Engineer: A tryptophan sits among the helices of this site, on a helix-hairpin-helix domain-containing protein from Paenibacillus.

The target sequence is: MKNEAIKVLEANSNGQKGSFIYYLHEEDLFHEASYWELYHAMVDIIEATKREPRLERGISAAIAKVFSFIYRSFMWNYCPNDQYSIQGLPGEEHFPDMVDRLDEVFGAYFHGISVKREAADSEIPKHIGKPATRALAQAGYRELDQLASIRERDLLKLHGVGPKAVRILREALEEKGLSFAPDSSPRKS

The starting minibinder, 66 residues long, is: MDPEFEQAVEDFQETAALVRELIANNGGLSEEERRRMVRTIEKSEELVEAIKRAALTGDRAAFRRQ

A model of the two together, with the target as the first chain:
Amino acid sequence: MKNEAIKVLEANSNGQKGSFIYYLHEEDLFHEASYWELYHAMVDIIEATKREPRLERGISAAIAKVFSFIYRSFMWNYCPNDQYSIQGLPGEEHFPDMVDRLDEVFGAYFHGISVKREAADSEIPKHIGKPATRALAQAGYRELDQLASIRERDLLKLHGVGPKAVRILREALEEKGLSFAPDSSPRKS
Amino acid sequence: MDPEFEQAVEDFQETAALVRELIANNGGLSEEERRRMVRTIEKSEELVEAIKRAALTGDRAAFRRQ
Repeated sequence: MKNEAIKVLEANSNGQKGSFIYYLHEEDLFHEASYWELYHAMVDIIEATKREPRLERGISAAIAKVFSFIYRSFMWNYCPNDQYSIQGLPGEEHFPDMVDRLDEVFGAYFHGISVKREAADSEIPKHIGKPATRALAQAGYRELDQLASIRERDLLKLHGVGPKAVRILREALEEKGLSFAPDSSPRKS
Repeated sequence: MDPEFEQAVEDFQETAALVRELIANNGGLSEEERRRMVRTIEKSEELVEAIKRAALTGDRAAFRRQ
């Protein structure tokens, strides 16, 4: 677990074949699967180390090498001279979110805090129907992973969201290793 | 301090400074585009400062001994 996650971080810090940095450096490619692999490795490292007051020098050095290369690549991609272009980027409306997610996990290691685990492909299933989709959007829920922050009972209160839609959403969350927020009180869910 | 850590930070800072200058000198960018690009760089610079501080002390920012 921790050791496996450190191997992923180290592979990136050394630009090893198959790492996210390898794809950025060798192929000028935003390779989404390896992006998520690196992200999840960081989440695992954060969870395994969150109660330790001291930083591990090896992990700190590896993170520095990784963020330095990644952020330099992104900065050059923003460069107005257009001398460098990363292929396969998520749409421009989603790219800042991908960067923010990396910022969060790199920073959280040094702060010693937990992070919310996210997963790829957060699209809400369309077969919940247009009324349910509209109700979720009006309540501020446009992506599937956002539903991990709401209790099932509160979701049912939305006009247009019925038991069938909730069942579909629950199944979709479970397929990604997520669930609706737990009941944090003694009240019935 | 680890020489690889120091080199990584220096490379980042050099690139950030250069890209900021290129953004500032580009008359073809809208003010919104310029501000967005600069904000992205500033966020990364804040992260680098936190990491430099941690590398110097070895202690996490959230943990302090009384």

Analyst: That tryptophan is target Trp76, which lies with Met75 against the binder's first helix. The second helix runs past target Tyr71, Phe67 and Phe110. All structures and shifts in binding here are computed by a model that assesses predicted interfaces, not measured.

Engineer: In the binder's second helix, Ile51 touches target Phe67 and Phe110. What does Ile51Val do?

Analyst: Predicted affinity decreases. Valine keeps target Phe110 but loses Phe67, probably because it is a carbon short of spanning the rings.

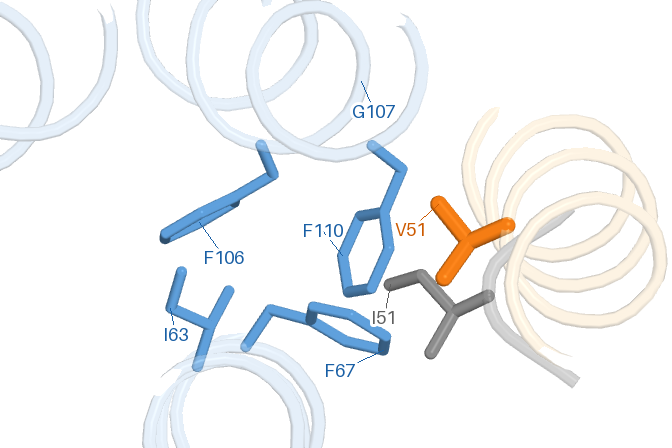
Ile51Val near target Phe67, Phe106 and Phe110, with the old side chain gray, the new one orange and target residues blue. Only one of the repeated predictions is pictured each time, with dashes for its possible hydrogen bonds; the discussion ignores those that don't recur across predictions.

Engineer: What about Gln13Glu in the first helix? Binder Gln13 has no consistent target contact.

Analyst: This design is predicted to bind better and becomes the baseline. Glutamate has no consistent partner either. Elsewhere, binder Ala55 gains target Phe110 and binder Glu4 eases away from target Lys65, but the contacts don't clearly explain the gain.

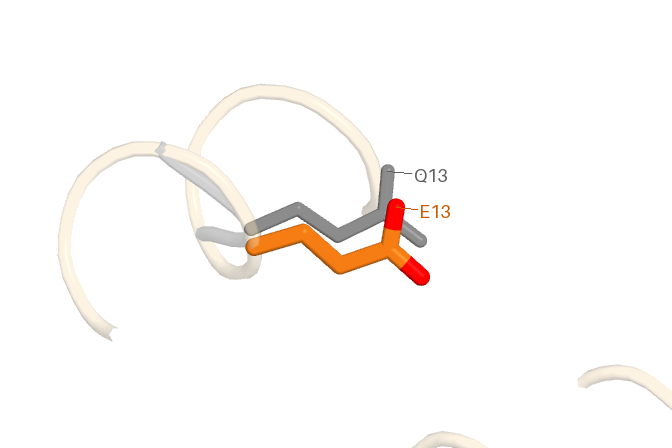
Gln13Glu, with no target residue close enough to draw.

Engineer: Binder Val19, in the same helix, rests against target Met75, Trp76 and Cys79. How does Val19Gly fare?

Analyst: Predicted affinity is far lower. Glycine only grazes Met75, and the binder shifts position. Removing the side chain likely leaves a hydrophobic gap and loosens the helix.

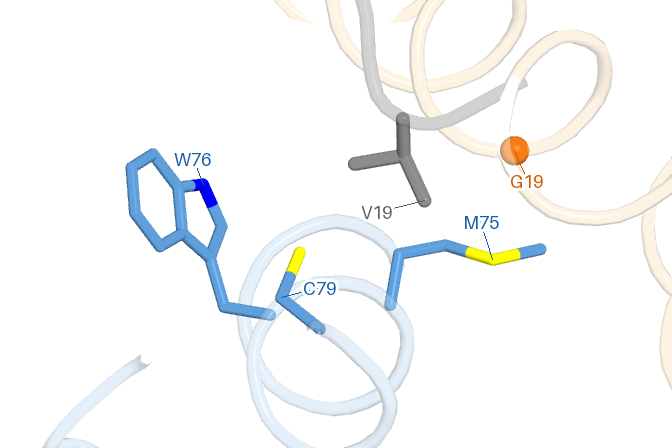
Val19Gly with target Met75, Trp76 and Cys79.

Engineer: A turn away, binder Ala16 touches target Met75. And Ala16Ser?

Analyst: Predicted affinity is about the same, so alanine stays. Serine also meets Met75, suggesting room for a small hydroxyl.

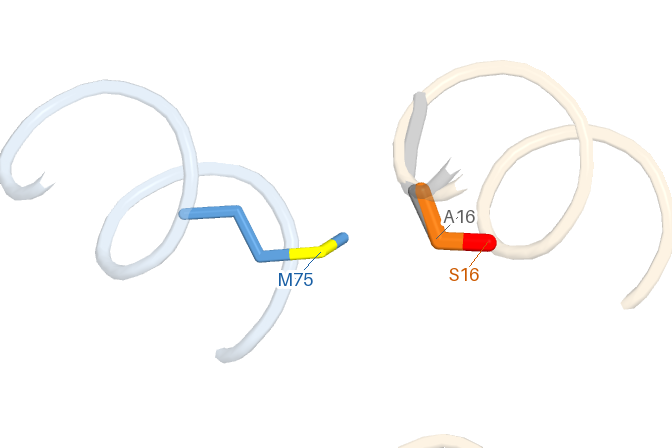
Ala16Ser beside target Met75.

Engineer: Binder Met37, in the second helix, just brushes target Tyr78. What happens with Met37Tyr?

Analyst: The design is predicted to bind about as well, and the change isn't kept. Both the new ring and binder Ile41 settle against Tyr78, so extra contact here seems to add little.

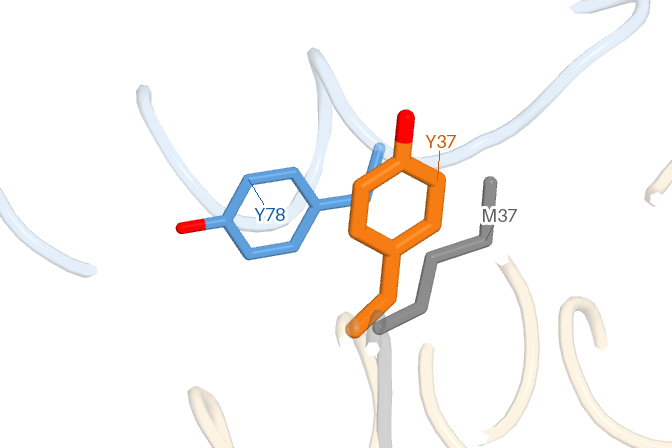
Met37Tyr beside target Tyr78.

Engineer: Early in the first helix, binder Glu4 lightly touches target Ala61 and Lys65. What of Glu4Ile?

Analyst: Predicted affinity decreases sharply. Isoleucine sits more closely against both, but binder Phe5 loses target Ser60, and binder Ala8 loses Lys65. Giving up a negative charge near the lysine may hurt, as may displacing those neighbours.

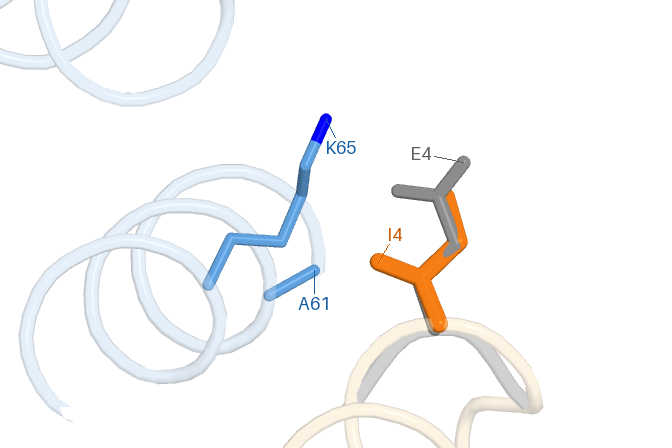
Glu4Ile with target Ala61 and Lys65.

Engineer: How about Val9Leu? Binder Val9, also in the first helix, skims target Phe67.

Analyst: It is predicted to bind far worse. Leucine skims target Ala64 instead. Binder Asp2 loses its salt bridge to target Arg57, and binder Glu32 comes near the like-charged target Glu92. The different shape may disturb how the binder sits.

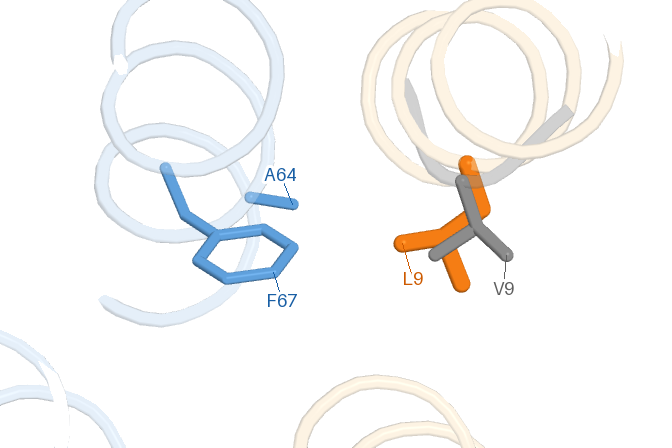
Val9Leu with target Ala64 and Phe67.

Engineer: Binder Arg36, in the second helix, has no regular partner on the target. What does Arg36Ile give?

Analyst: Predicted affinity is lower. Isoleucine reaches target Glu92 and Phe95, while binder Leu47 loses target Tyr71 and binder Ile51 loses target Phe67 and Phe106. The new patch apparently comes at the expense of central packing.

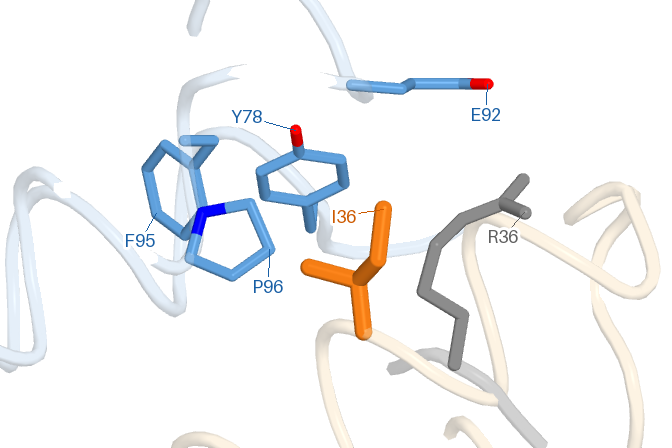
Arg36Ile with target Tyr78, Glu92, Phe95 and Pro96.

Engineer: Near that helix's end, binder Ala54 lies against target Phe110 and His111. And Ala54Gly?

Analyst: There is a large decrease in predicted affinity. Glycine makes only faint contact with target Leu55 and Phe110. The methyl group probably both fills space and steadies the helix.

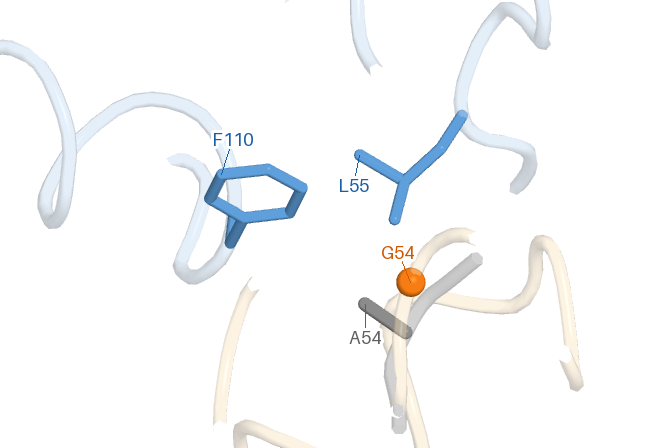
Ala54Gly near target Leu55 and Phe110, with the old binder laid onto the new pose.

Engineer: Binder Phe12, midway along the first helix, meets target Ser68, Tyr71 and Met75. How does Phe12Tyr compare?

Analyst: Its predicted affinity is much lower. Tyrosine keeps those partners and adds target Phe67, but binder Leu47 trades target Tyr71 and Asp103 for Phe67 and Phe106. The hydroxyl may be costly to bury, forcing its neighbours to rearrange.

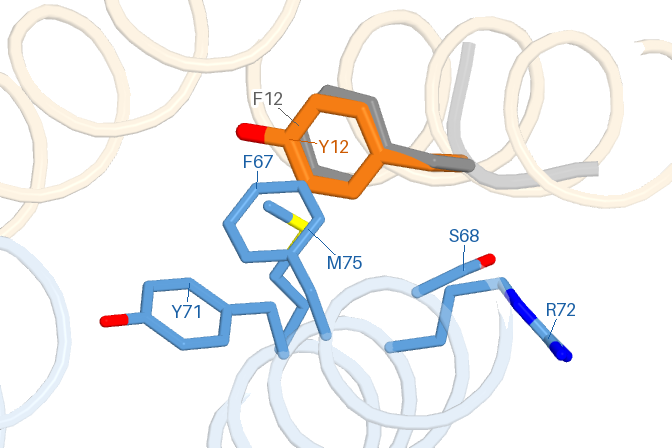
Phe12Tyr among target Phe67, Ser68, Tyr71, Arg72 and Met75.

Engineer: In the loop between those helices, binder Leu29 leans on target Pro80. What follows from Leu29Pro?

Analyst: The design is predicted to bind far worse. No reliable bound arrangement emerges, so there are no contacts to interpret. Proline's restricted backbone might distort the loop.

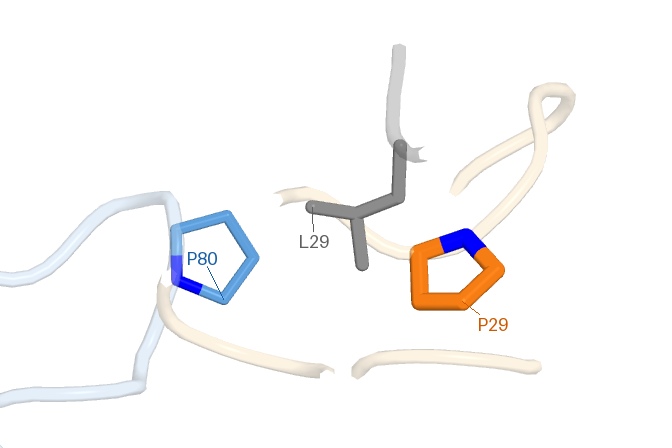
Leu29Pro near target Pro80, with the variant laid onto the earlier design's pose.

Engineer: In the first helix, binder Ala8 touches target Ala64 and Lys65, and its backbone hydrogen-bonds to target Ser68. What about Ala8Glu?

Analyst: Predicted affinity decreases greatly. Glutamate still touches Ala64 and Lys65, but the hydrogen bond is gone. The helices likely approach too closely for a long, charged side chain, even with lysine nearby.

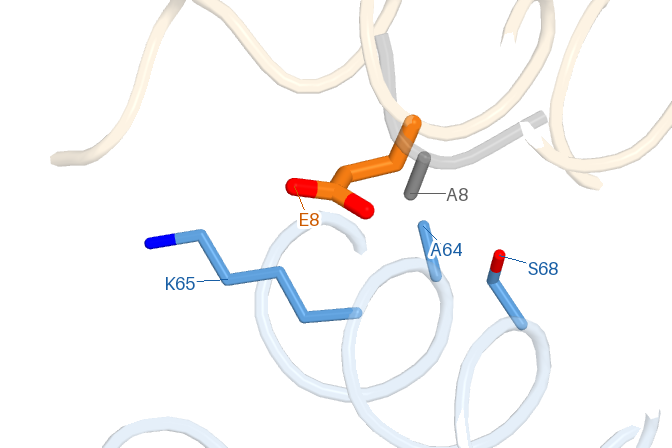
Ala8Glu with target Ala64, Lys65 and Ser68.

Engineer: Binder Ala55, late in the second helix, contacts target Phe110. How does Ala55Ser do?

Analyst: It is predicted to bind worse. Serine only brushes target Leu55 and Phe110, and binder Ile51 loses target Phe106 and Gly107. A polar hydroxyl seems poorly suited to this hydrophobic patch.

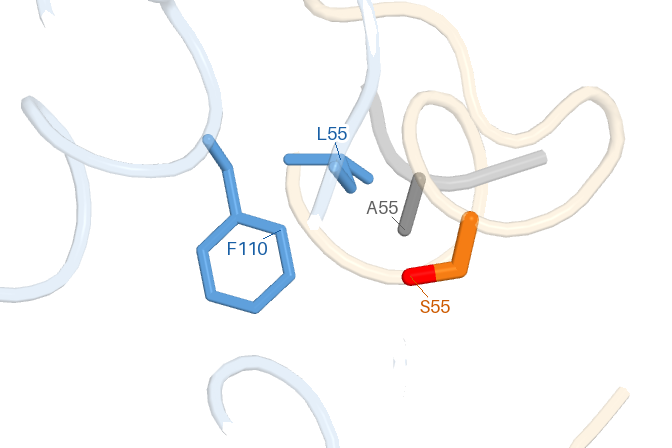
Ala55Ser with target Leu55 and Phe110.

Engineer: Suppose binder Leu29, the loop residue against target Pro80, takes the change Leu29Met?

Analyst: Predicted affinity is lower. Methionine leaves Pro80 and merely grazes target Tyr78. Together with the proline result, this suggests that leucine's particular shape helps seat the loop.

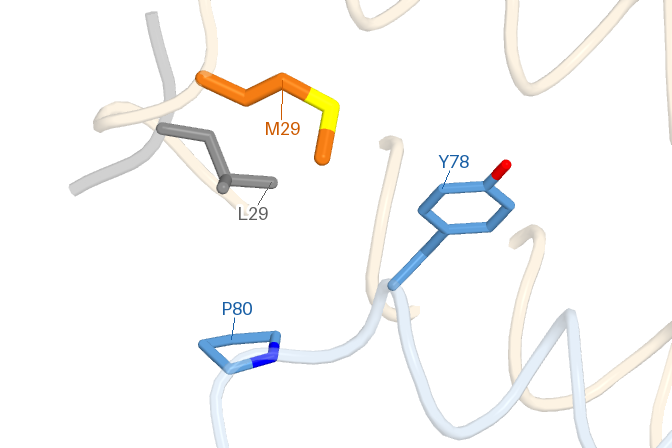
Leu29Met with target Tyr78 and Pro80.

Engineer: Binder Gly58, in the loop after the second helix, hydrogen-bonds backbone to backbone with target Leu55. What does Gly58Asn do?

Analyst: Predicted affinity increases, and this change joins Gln13Glu in the baseline. Asparagine hydrogen-bonds to the backbone of target Leu55 and also lies against target Arg54. The gain plausibly comes from adding side-chain contact while retaining a polar link.

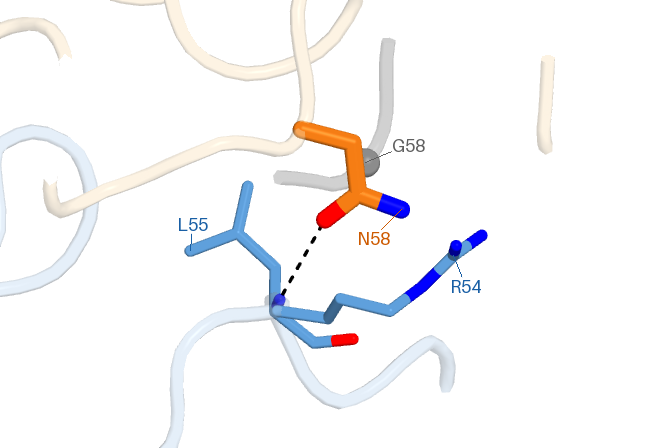
Gly58Asn with target Arg54 and Leu55.

Engineer: In this baseline, binder Ile51 touches target Phe67, Phe106, Gly107 and Phe110. How does Ile51Val fare here?

Analyst: Again it is predicted to bind worse. Valine holds Phe106 and Phe110 but loses Phe67 and Gly107, supporting the idea that this hollow needs isoleucine's reach.

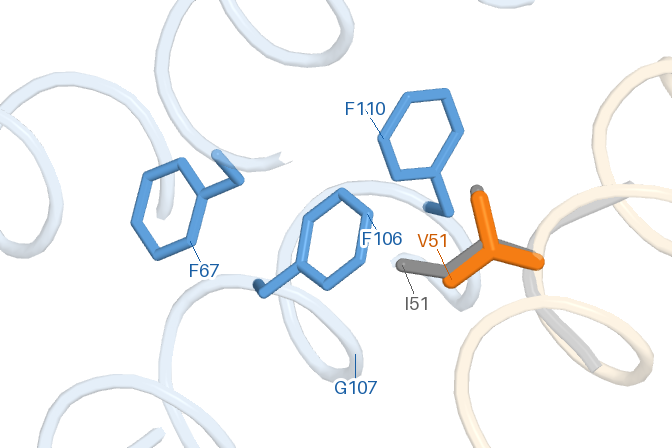
Ile51Val with target Phe67, Phe106, Gly107 and Phe110.

Engineer: Binder Leu18, in the first helix, rests on target Trp76. And Leu18Arg?

Analyst: Predicted affinity is essentially unchanged, and leucine stays. Arginine also lies against Trp76, its long side chain presumably standing in for leucine's.

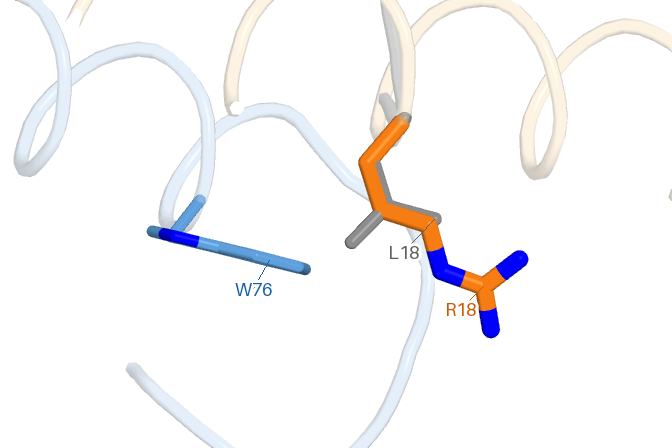
Leu18Arg beside target Trp76.

Engineer: A turn further on, binder Leu22 meets target Trp76 and Cys79. What about Leu22Arg?

Analyst: It is predicted to bind much as the baseline does and isn't carried forward. Arginine keeps Cys79 but loses Trp76, while binder Met37 gains target Pro80. This edge position appears tolerant.

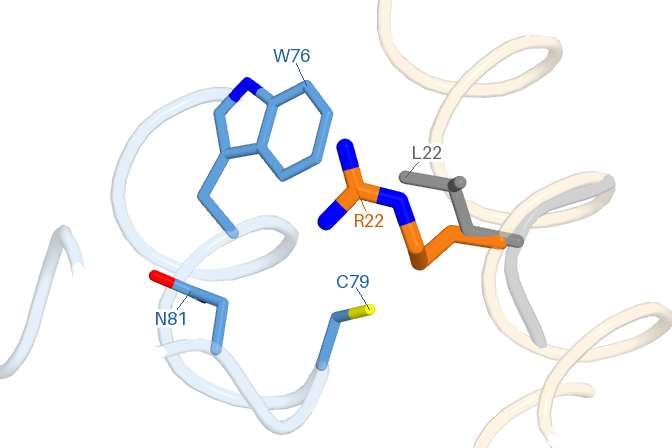
Leu22Arg with target Trp76, Cys79 and Asn81.

Engineer: Which design is best overall?

Analyst: The one carrying Gln13Glu and Gly58Asn. It is predicted to bind far better than the start, and its interface is modelled with confidence.

Its sequence is: MDPEFEQAVEDFEETAALVRELIANNGGLSEEERRRMVRTIEKSEELVEAIKRAALTNDRAAFRRQ

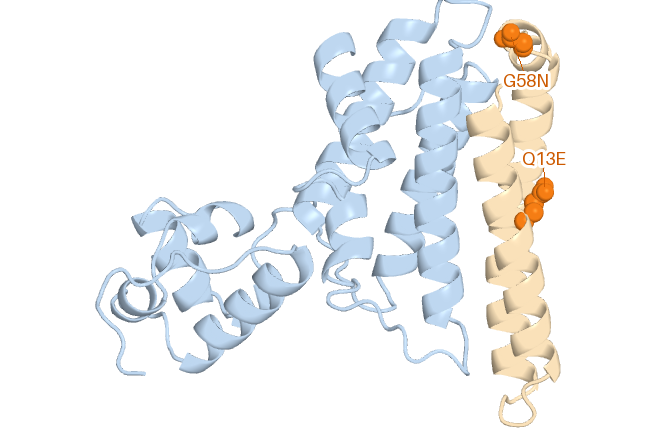
The whole final complex, with the target pale blue, the binder pale orange and the Gln13Glu and Gly58Asn side chains as orange spheres.

Engineer: So what does this target want from a binder?

Analyst: The predictions favor a closely fitted hydrophobic face. On the binder's first helix, that means small Ala8 against target Ala64, aromatic Phe12 against target Tyr71 and Met75, and branched Val19 against target Met75 and Trp76. Binder Leu29 suits target Pro80, while binder Ile51, Ala54 and Ala55 fit the patch around target Phe110.

Around that face, they favor glutamate at binder positions 4 and 13, valine at 9 and asparagine at 58. Binder Arg60 hydrogen-bonds to the backbones of target Thr49, Glu52 and Tyr109, though no change tests its importance. Binder positions 16, 18, 22 and 37 tolerate the substitutions tried.

The predictions argue against glycine at the helical contacts, proline or methionine at binder position 29, a shorter side chain at 51, a long charged one at 8 and hydroxyls at 12 or 55. They also favor preserving the central fit over adding hydrophobic contacts at the rim.